# Reading a nanobody interface, substitution by substitution

The target, a lipocalin-like domain-containing protein from Sphingomonas: MFRLLPPPRTIEIAAAAVLIGGSLGAVSAATERPWLPRELVGTWSLVAADVQHPDGSISHDYGQAPRGSMMVDTAGRYTLMIFKSERPRFASGDRSSGTPEEYRETALGMSVHYGALSADTKARTLTFAIEQASFANWNGTRQVRQYQLKGKVLRYAVAARPNGDIPISVWHKID

The starting nanobody (VHH): EVQLVESGGGVVQPGGSLRLSCVASRIDVKDQNFAWYRQTPGNQRDWLATIMASDRIYYADSVKGRFTVSRDNAKNTVYLQMNSLRPEDTALYYCRDLSLDYWGQGTLVTVSS

The two are predicted to dock like this:
């Protein structure tokens, strides 16, 4: 008579354990759960993904009507994706047979990342603890964004680039 | 809510100087990118100067050498020092938090003989 073992639990806690990864050595002092106001939890649709120059003018790096979704759960885990208004269709019809320009424009025409989101409402900052990103140079980084939340509209700004350019994202809550 | 309040506008003769102030509430100016603009009736707002949180500074060519932007973190205030004023500098002057897109209500500067 074989004893049925319960199926092994998935490593769901691995993502939470990564967030608490220093918790064994720093449980009492360093590791607190990311805090997030309830107004940020939910599903967000992209309104704009632009670059503001030092003179305040706007470049539409993702085009006039970009598409995107951001989902934030009650534990502060997030997924984010942004797609440029116009994206190339490969002339070959085969994703393995693009031109260099088709591949370049495809890579530059999207931004995808996920991880943990937290907020400091006194400082008016969001922190994106990025686990993985479509631009792999962001993997494992923490990106701090100044934000404004007015009703169902979230606007945040990336830290200024060395040339003074400021990436800006605007989201509208759909739920 | 964040508020930006400009002051220091007024009437001055050509060649004169004024210092405009932008006092911020509910944000720390040390952490923000700020810009100054001006607007004449019937026209778009013209950008003048930007001071980044890093203290990097940018000027429009039209005011470079005459205008200086600065910040006092203890007073939570951004300044625009305007020297060698000309009649064409007559405008309503605004400060703006670039990252959060907050604007002040403006302060009027009139340069006339």

Numbering runs sequentially along each chain, without an antibody scheme. Every structure and every effect on binding described here comes from computation, not experiment.

The site spans several target strands, including Q52, Q146 to Q148, R155, A157 and I166, and two loops, around P54 and N163. Initially, the binder's CDR2 and neighbouring framework meet the loops, while CDR1 and CDR3 meet the strands.

## Trial 1

Q: What is the predicted binding consequence of T to P at position 50 with Y to W at position 58, both in CDR2?

A: Reduced binding. In the starting design, T50 hydrogen-bonds to the backbone of target P54, and Y58 rests against target P54 and G164. The variant cannot be placed reliably. Proline lacks threonine's hydroxyl and tryptophan needs more room than tyrosine, so either could be responsible.

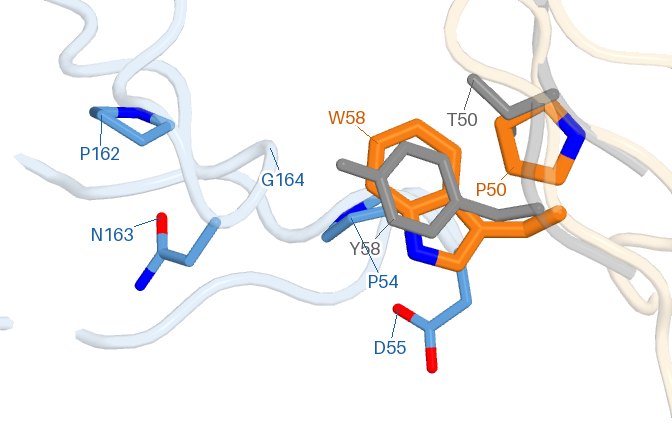
T to P at 50 and Y to W at 58, overlaid on the earlier pose near target P54 and G164, with old side chains gray, new ones orange and target residues blue. Here and below, any dashes link polar atoms that lie close in one sampled model; only those that persist from model to model count as bonds in the text.

## Trial 2

Q: Does N to H at position 33, in CDR1, strengthen or weaken the modelled complex?

A: It weakens it. Binder N33 lies against target I166, whereas the histidine variant has no dependable pose. The larger ring may fit poorly in this setting, though there are no new contacts to confirm that.

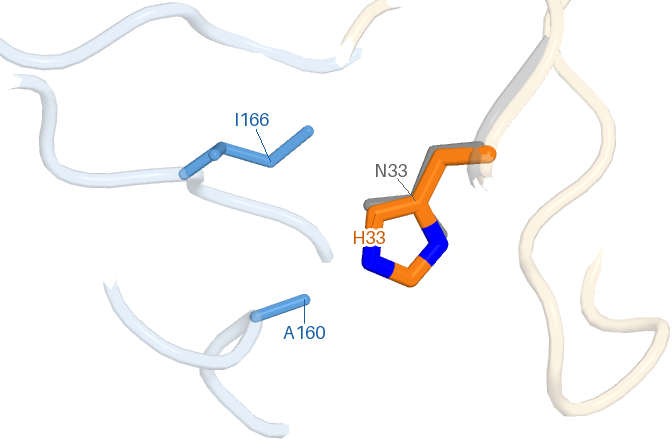
N to H at 33, with target A160 and I166.

## Trial 3

Q: Is this binder improved by Y to D at position 102, in CDR3?

A: It appears not; predicted binding hardly changes. Both side chains hydrogen-bond to target Q148, which suggests that a polar partner matters more here than an aromatic ring. The starting design remains the running best.

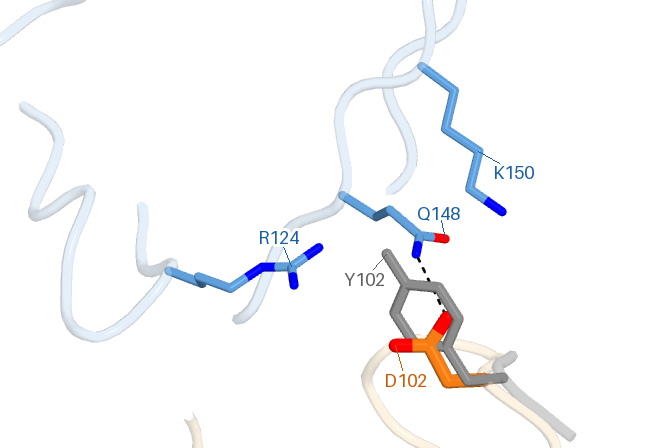
Y to D at 102, with target R124, Q148 and K150.

## Trial 4

Q: True or false: with S to P at position 99, in CDR3, the variant is predicted to bind less tightly than the running best.

A: False; it is predicted to bind more tightly. Serine offers a backbone hydrogen bond to target R155, while proline settles against target A157, I166 and I168. Its compact, nonpolar ring plausibly suits that hydrophobic patch and stiffens the loop. The gain comes despite binder N33 easing away from target I166, and binder M52 from target P54. P99 is carried forward.

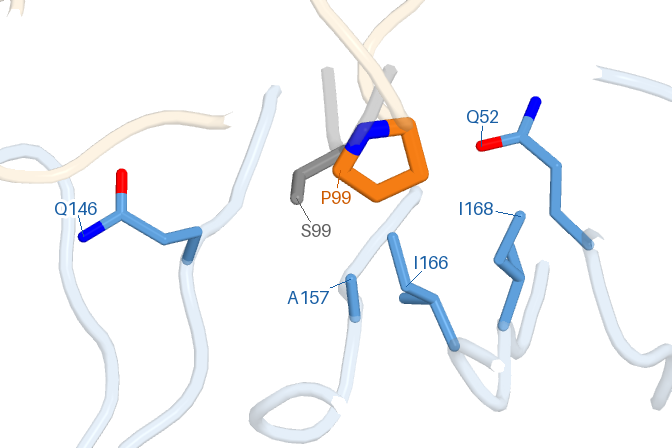
S to P at 99, with target A157, I166 and I168.

## Trial 5

Q: Would you expect T to K at position 50, in CDR2, to help this binder engage the target?

A: No, it should hinder engagement severely. Binder T50 hydrogen-bonds to the backbone of target P54, and with lysine no trustworthy pose emerges. A long, charged chain probably cannot fit where a short hydroxyl-bearing one does, even with the target's acidic D55 nearby.

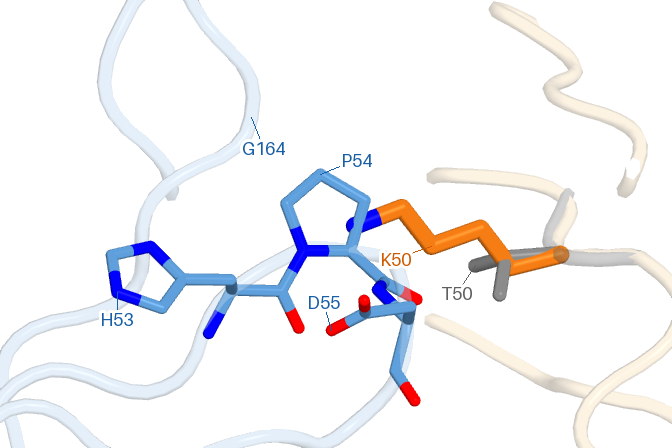
T to K at 50, overlaid on the earlier pose beside target P54 and D55.

## Trial 6

Q: How does predicted binding respond to N to H at position 33, in CDR1, with Y to F at position 58, in CDR2?

A: It is enhanced. Binder N33 now only grazes target I166, and histidine restores that contact. F58 stays against target P54 and adds G164, but lacks the hydrogen bond that Y58 makes to the target's N163 backbone in the running best.

H33 alone fares worse in trial 2, so its effect may depend on P99 or F58, or F58 may supply the gain. Both substitutions are carried forward.

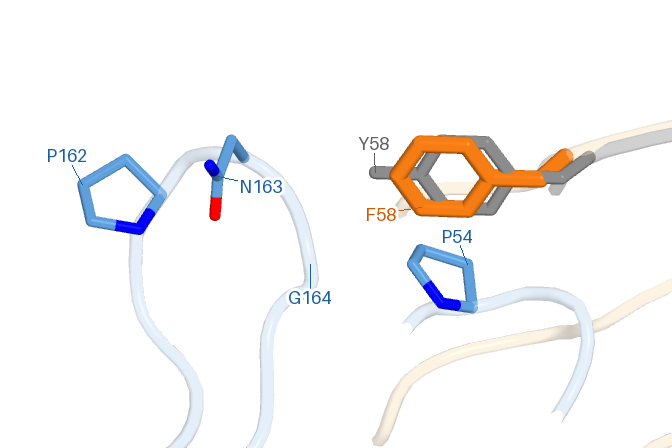
Y to F at 58, with target P54, N163 and G164.

## Trial 7

Q: Does P to L at position 99, in CDR3, strengthen or weaken the modelled complex?

A: It weakens it greatly. In the running best, P99 touches target A157 and I166, and its backbone hydrogen-bonds to target R155. The leucine variant finds no reliable placement. Being hydrophobic is apparently not enough: leucine is bulkier and does not constrain the backbone as proline does.

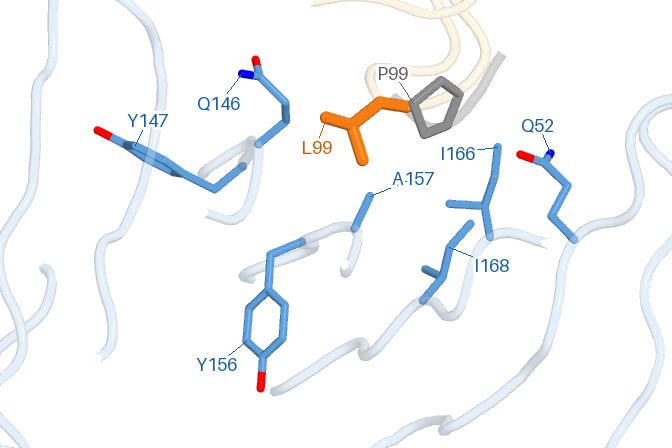
P to L at 99, overlaid on the earlier pose near target A157, I166 and I168.

## Trial 8

Q: Is this binder improved by Q to T at position 32, in CDR1, with F to Y at position 58, in CDR2?

A: It appears so; predicted binding rises. Binder Q32 touches and hydrogen-bonds to target Q146, whereas T32 makes no lasting contact. Y58 keeps target P54 and trades contact with G164 for the hydrogen bond to the N163 backbone. The returning hydroxyl may help, but neither substitution is isolated. Both are carried forward.

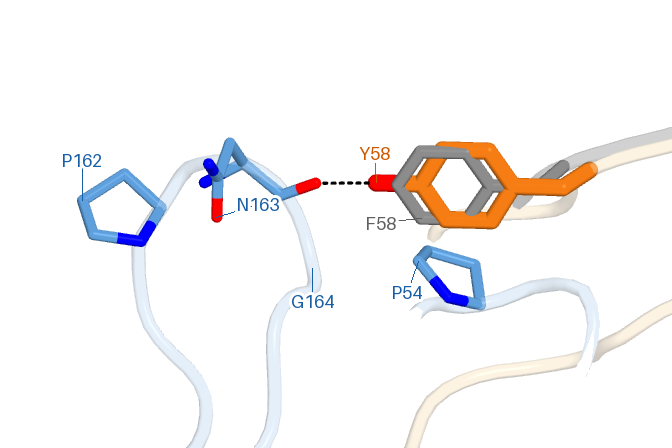
F to Y at 58, with target P54, N163 and G164.

## Trial 9

Q: True or false: with K to E at position 30, in CDR1, the variant is predicted to bind less tightly than the running best.

A: False; predicted binding is roughly equal. Neither side chain stays in touch with the target, which probably explains why reversing the charge matters so little. K30 stays.

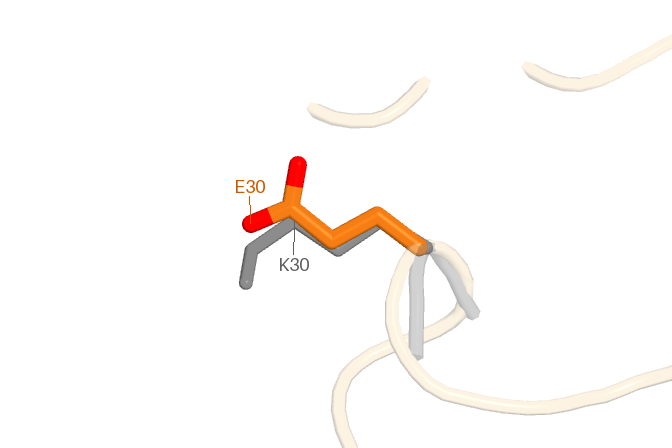
K to E at 30, with no target residue near enough to draw.

## Trial 10

Q: Would you expect D to H at position 31, in CDR1, with P to G at position 99, in CDR3, to help engagement?

A: No, it should hinder engagement badly. Binder D31 merely brushes target Q146, while P99 meets target A157 and the backbone at 99 hydrogen-bonds to target R155. The variant's pose is uncertain. Glycine removes both the ring and its rigidity, making it the likelier cause, though H31 may contribute.

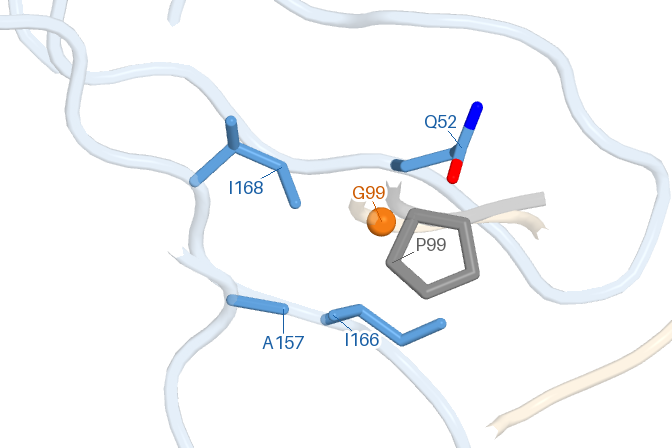
P to G at 99, with target A157, I166 and I168.

## Trial 11

Q: What is the predicted binding consequence of Y to Q at position 58, in CDR2, with L to R at position 100, in CDR3?

A: Greatly reduced binding. In the running best, Y58 engages target P54 and N163, while L100 lies against target Q146 and Y147 and makes a backbone hydrogen bond to target Q148.

The variant docks differently. Binder Q58 hydrogen-bonds to target H172, and binder R100 reaches the target's G56 backbone and I58. Two anchors change at once, so neither can be singled out for the shift.

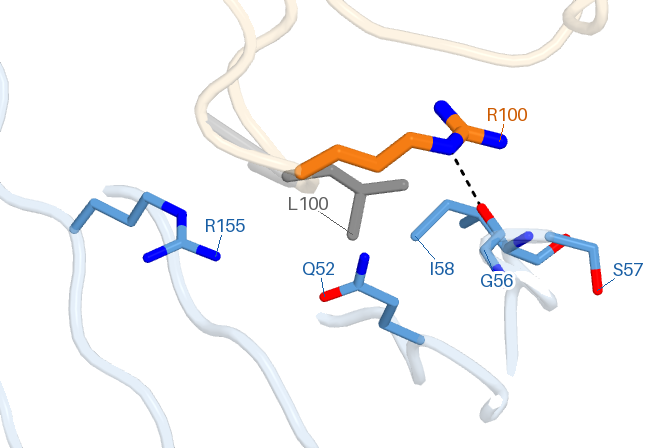
L to R at 100, with the old binder overlaid on the new pose near target G56, S57 and I58.

## Trial 12

Q: Does L to Y at position 100, in CDR3, strengthen or weaken the modelled complex?

A: It weakens it sharply. Like leucine, tyrosine touches target Q146 and Y147. It also lies against target Q148 and R155 and hydrogen-bonds to the backbones of target Q146 and A157.

These added contacts do not explain the decline. One clue is that the binder's backbone hydrogen bond to target Q148 disappears, so the larger ring may push CDR3 out of alignment with that strand.

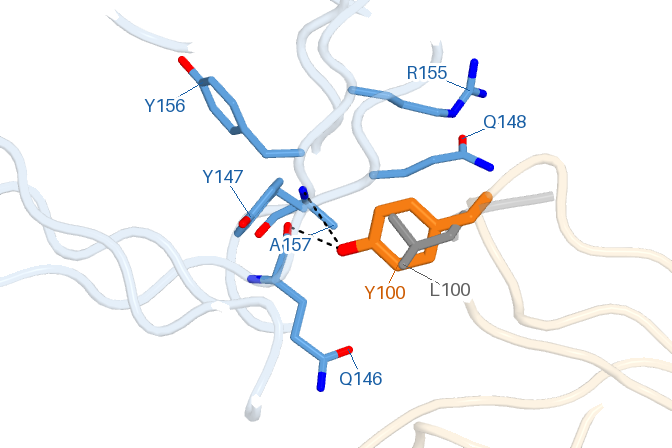
L to Y at 100, with target Q146, Y147, Q148, R155 and A157.

## Trial 13

Q: Is this binder improved by D to N at position 31, in CDR1, with P to L at position 99, in CDR3?

A: It appears not; predicted binding worsens drastically. No credible pose replaces D31's glancing contact with target Q146 or P99's hold on target R155 and A157. Leucine alone causes a similar fall in trial 7, so it probably accounts for this one, and N31 brings no rescue.

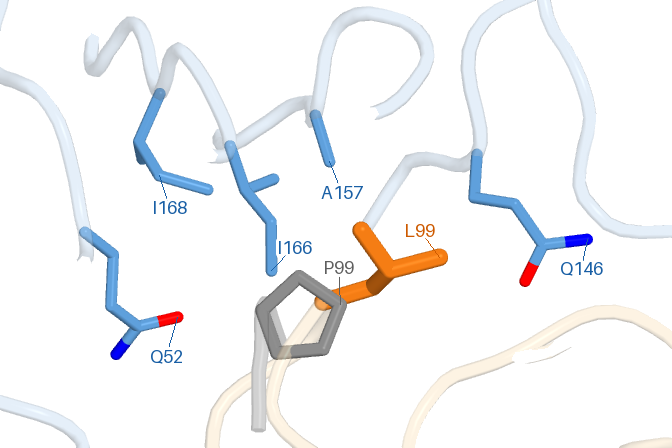
P to L at 99, overlaid on the earlier pose near target Q146, A157 and I166.

## Trial 14

Q: True or false: with Y to N at position 58, in CDR2, the variant is predicted to bind less tightly than the running best.

A: True, and by a wide margin. Binder Y58 spans target P54 and the N163 backbone, but the asparagine variant cannot be positioned with confidence. Asparagine can form hydrogen bonds, yet it probably lacks the reach and the flat ring that suit the target's proline.

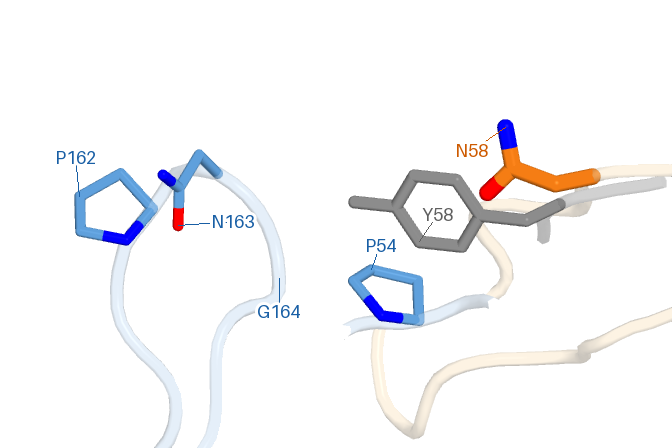
Y to N at 58, with target P54, N163 and G164.

## Trial 15

Q: Would you expect D to I at position 28, in CDR1, with P to T at position 99, in CDR3, to help engagement?

A: No, it should hinder engagement greatly. Neither residue at 28 keeps contact with the target. T99 touches target A157 and Q146, but loses P99's backbone hydrogen bond to target R155.

Binder L98 gives up target Q52 and P54 for I166, binder W47 gains target G56, and binder R96 approaches target R155, bringing like charges together. This looks like CDR3 rearranging without its proline, although I28 cannot be excluded as a cause.

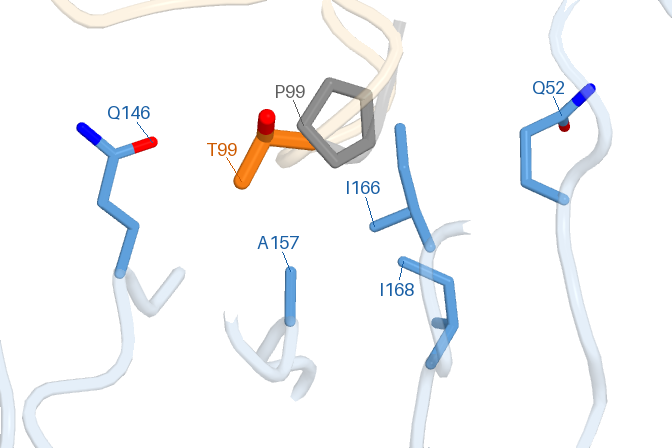
P to T at 99, with target Q146, A157 and I166.

## The overall best

The design from trial 8 finishes best, with a confidently modelled interface and far better predicted binding than the start. It differs by Q to T at position 32, N to H at position 33 and S to P at position 99.

Its sequence: EVQLVESGGGVVQPGGSLRLSCVASRIDVKDTHFAWYRQTPGNQRDWLATIMASDRIYYADSVKGRFTVSRDNAKNTVYLQMNSLRPEDTALYYCRDLPLDYWGQGTLVTVSS

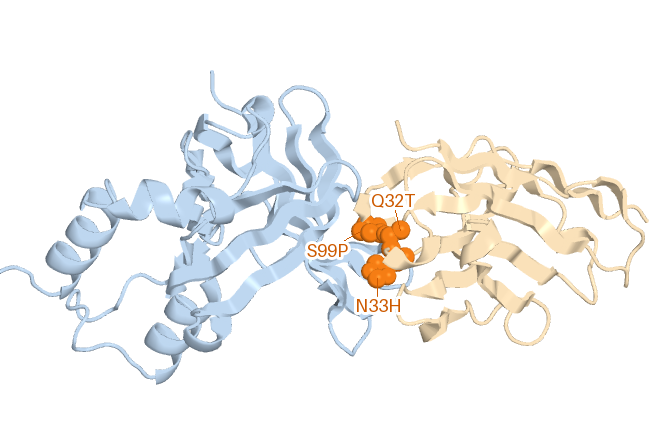
The whole final complex, with the target pale blue, the binder pale orange and side chains that differ from the start as orange spheres.

## What this target wants

Along the target's strands, the predictions favor a CDR3 that combines compact nonpolar side chains with backbone hydrogen bonds: binder L98 to target Q52, P99 to R155 and L100 to Q148. Proline at 99, against target A157, outperforms serine, and every variant carrying leucine, glycine or threonine there fares far worse. At 100 they favor leucine over tyrosine, despite tyrosine's extra contacts.

At the target's loops, they favor short, polar T50 and a tyrosine or phenylalanine ring at binder position 58, both meeting target P54. Binder W47, M52 and R56 also contact these loops but are untested. Binder H33 covers target I166, though it appears in improved designs only alongside P99.

Binder position 102 accepts either tyrosine or aspartate as a partner for target Q148, and position 30 tolerates either charge. The clearest things to avoid, on these predictions, are lysine at 50, asparagine at 58, tyrosine at 100 and giving up the proline at 99.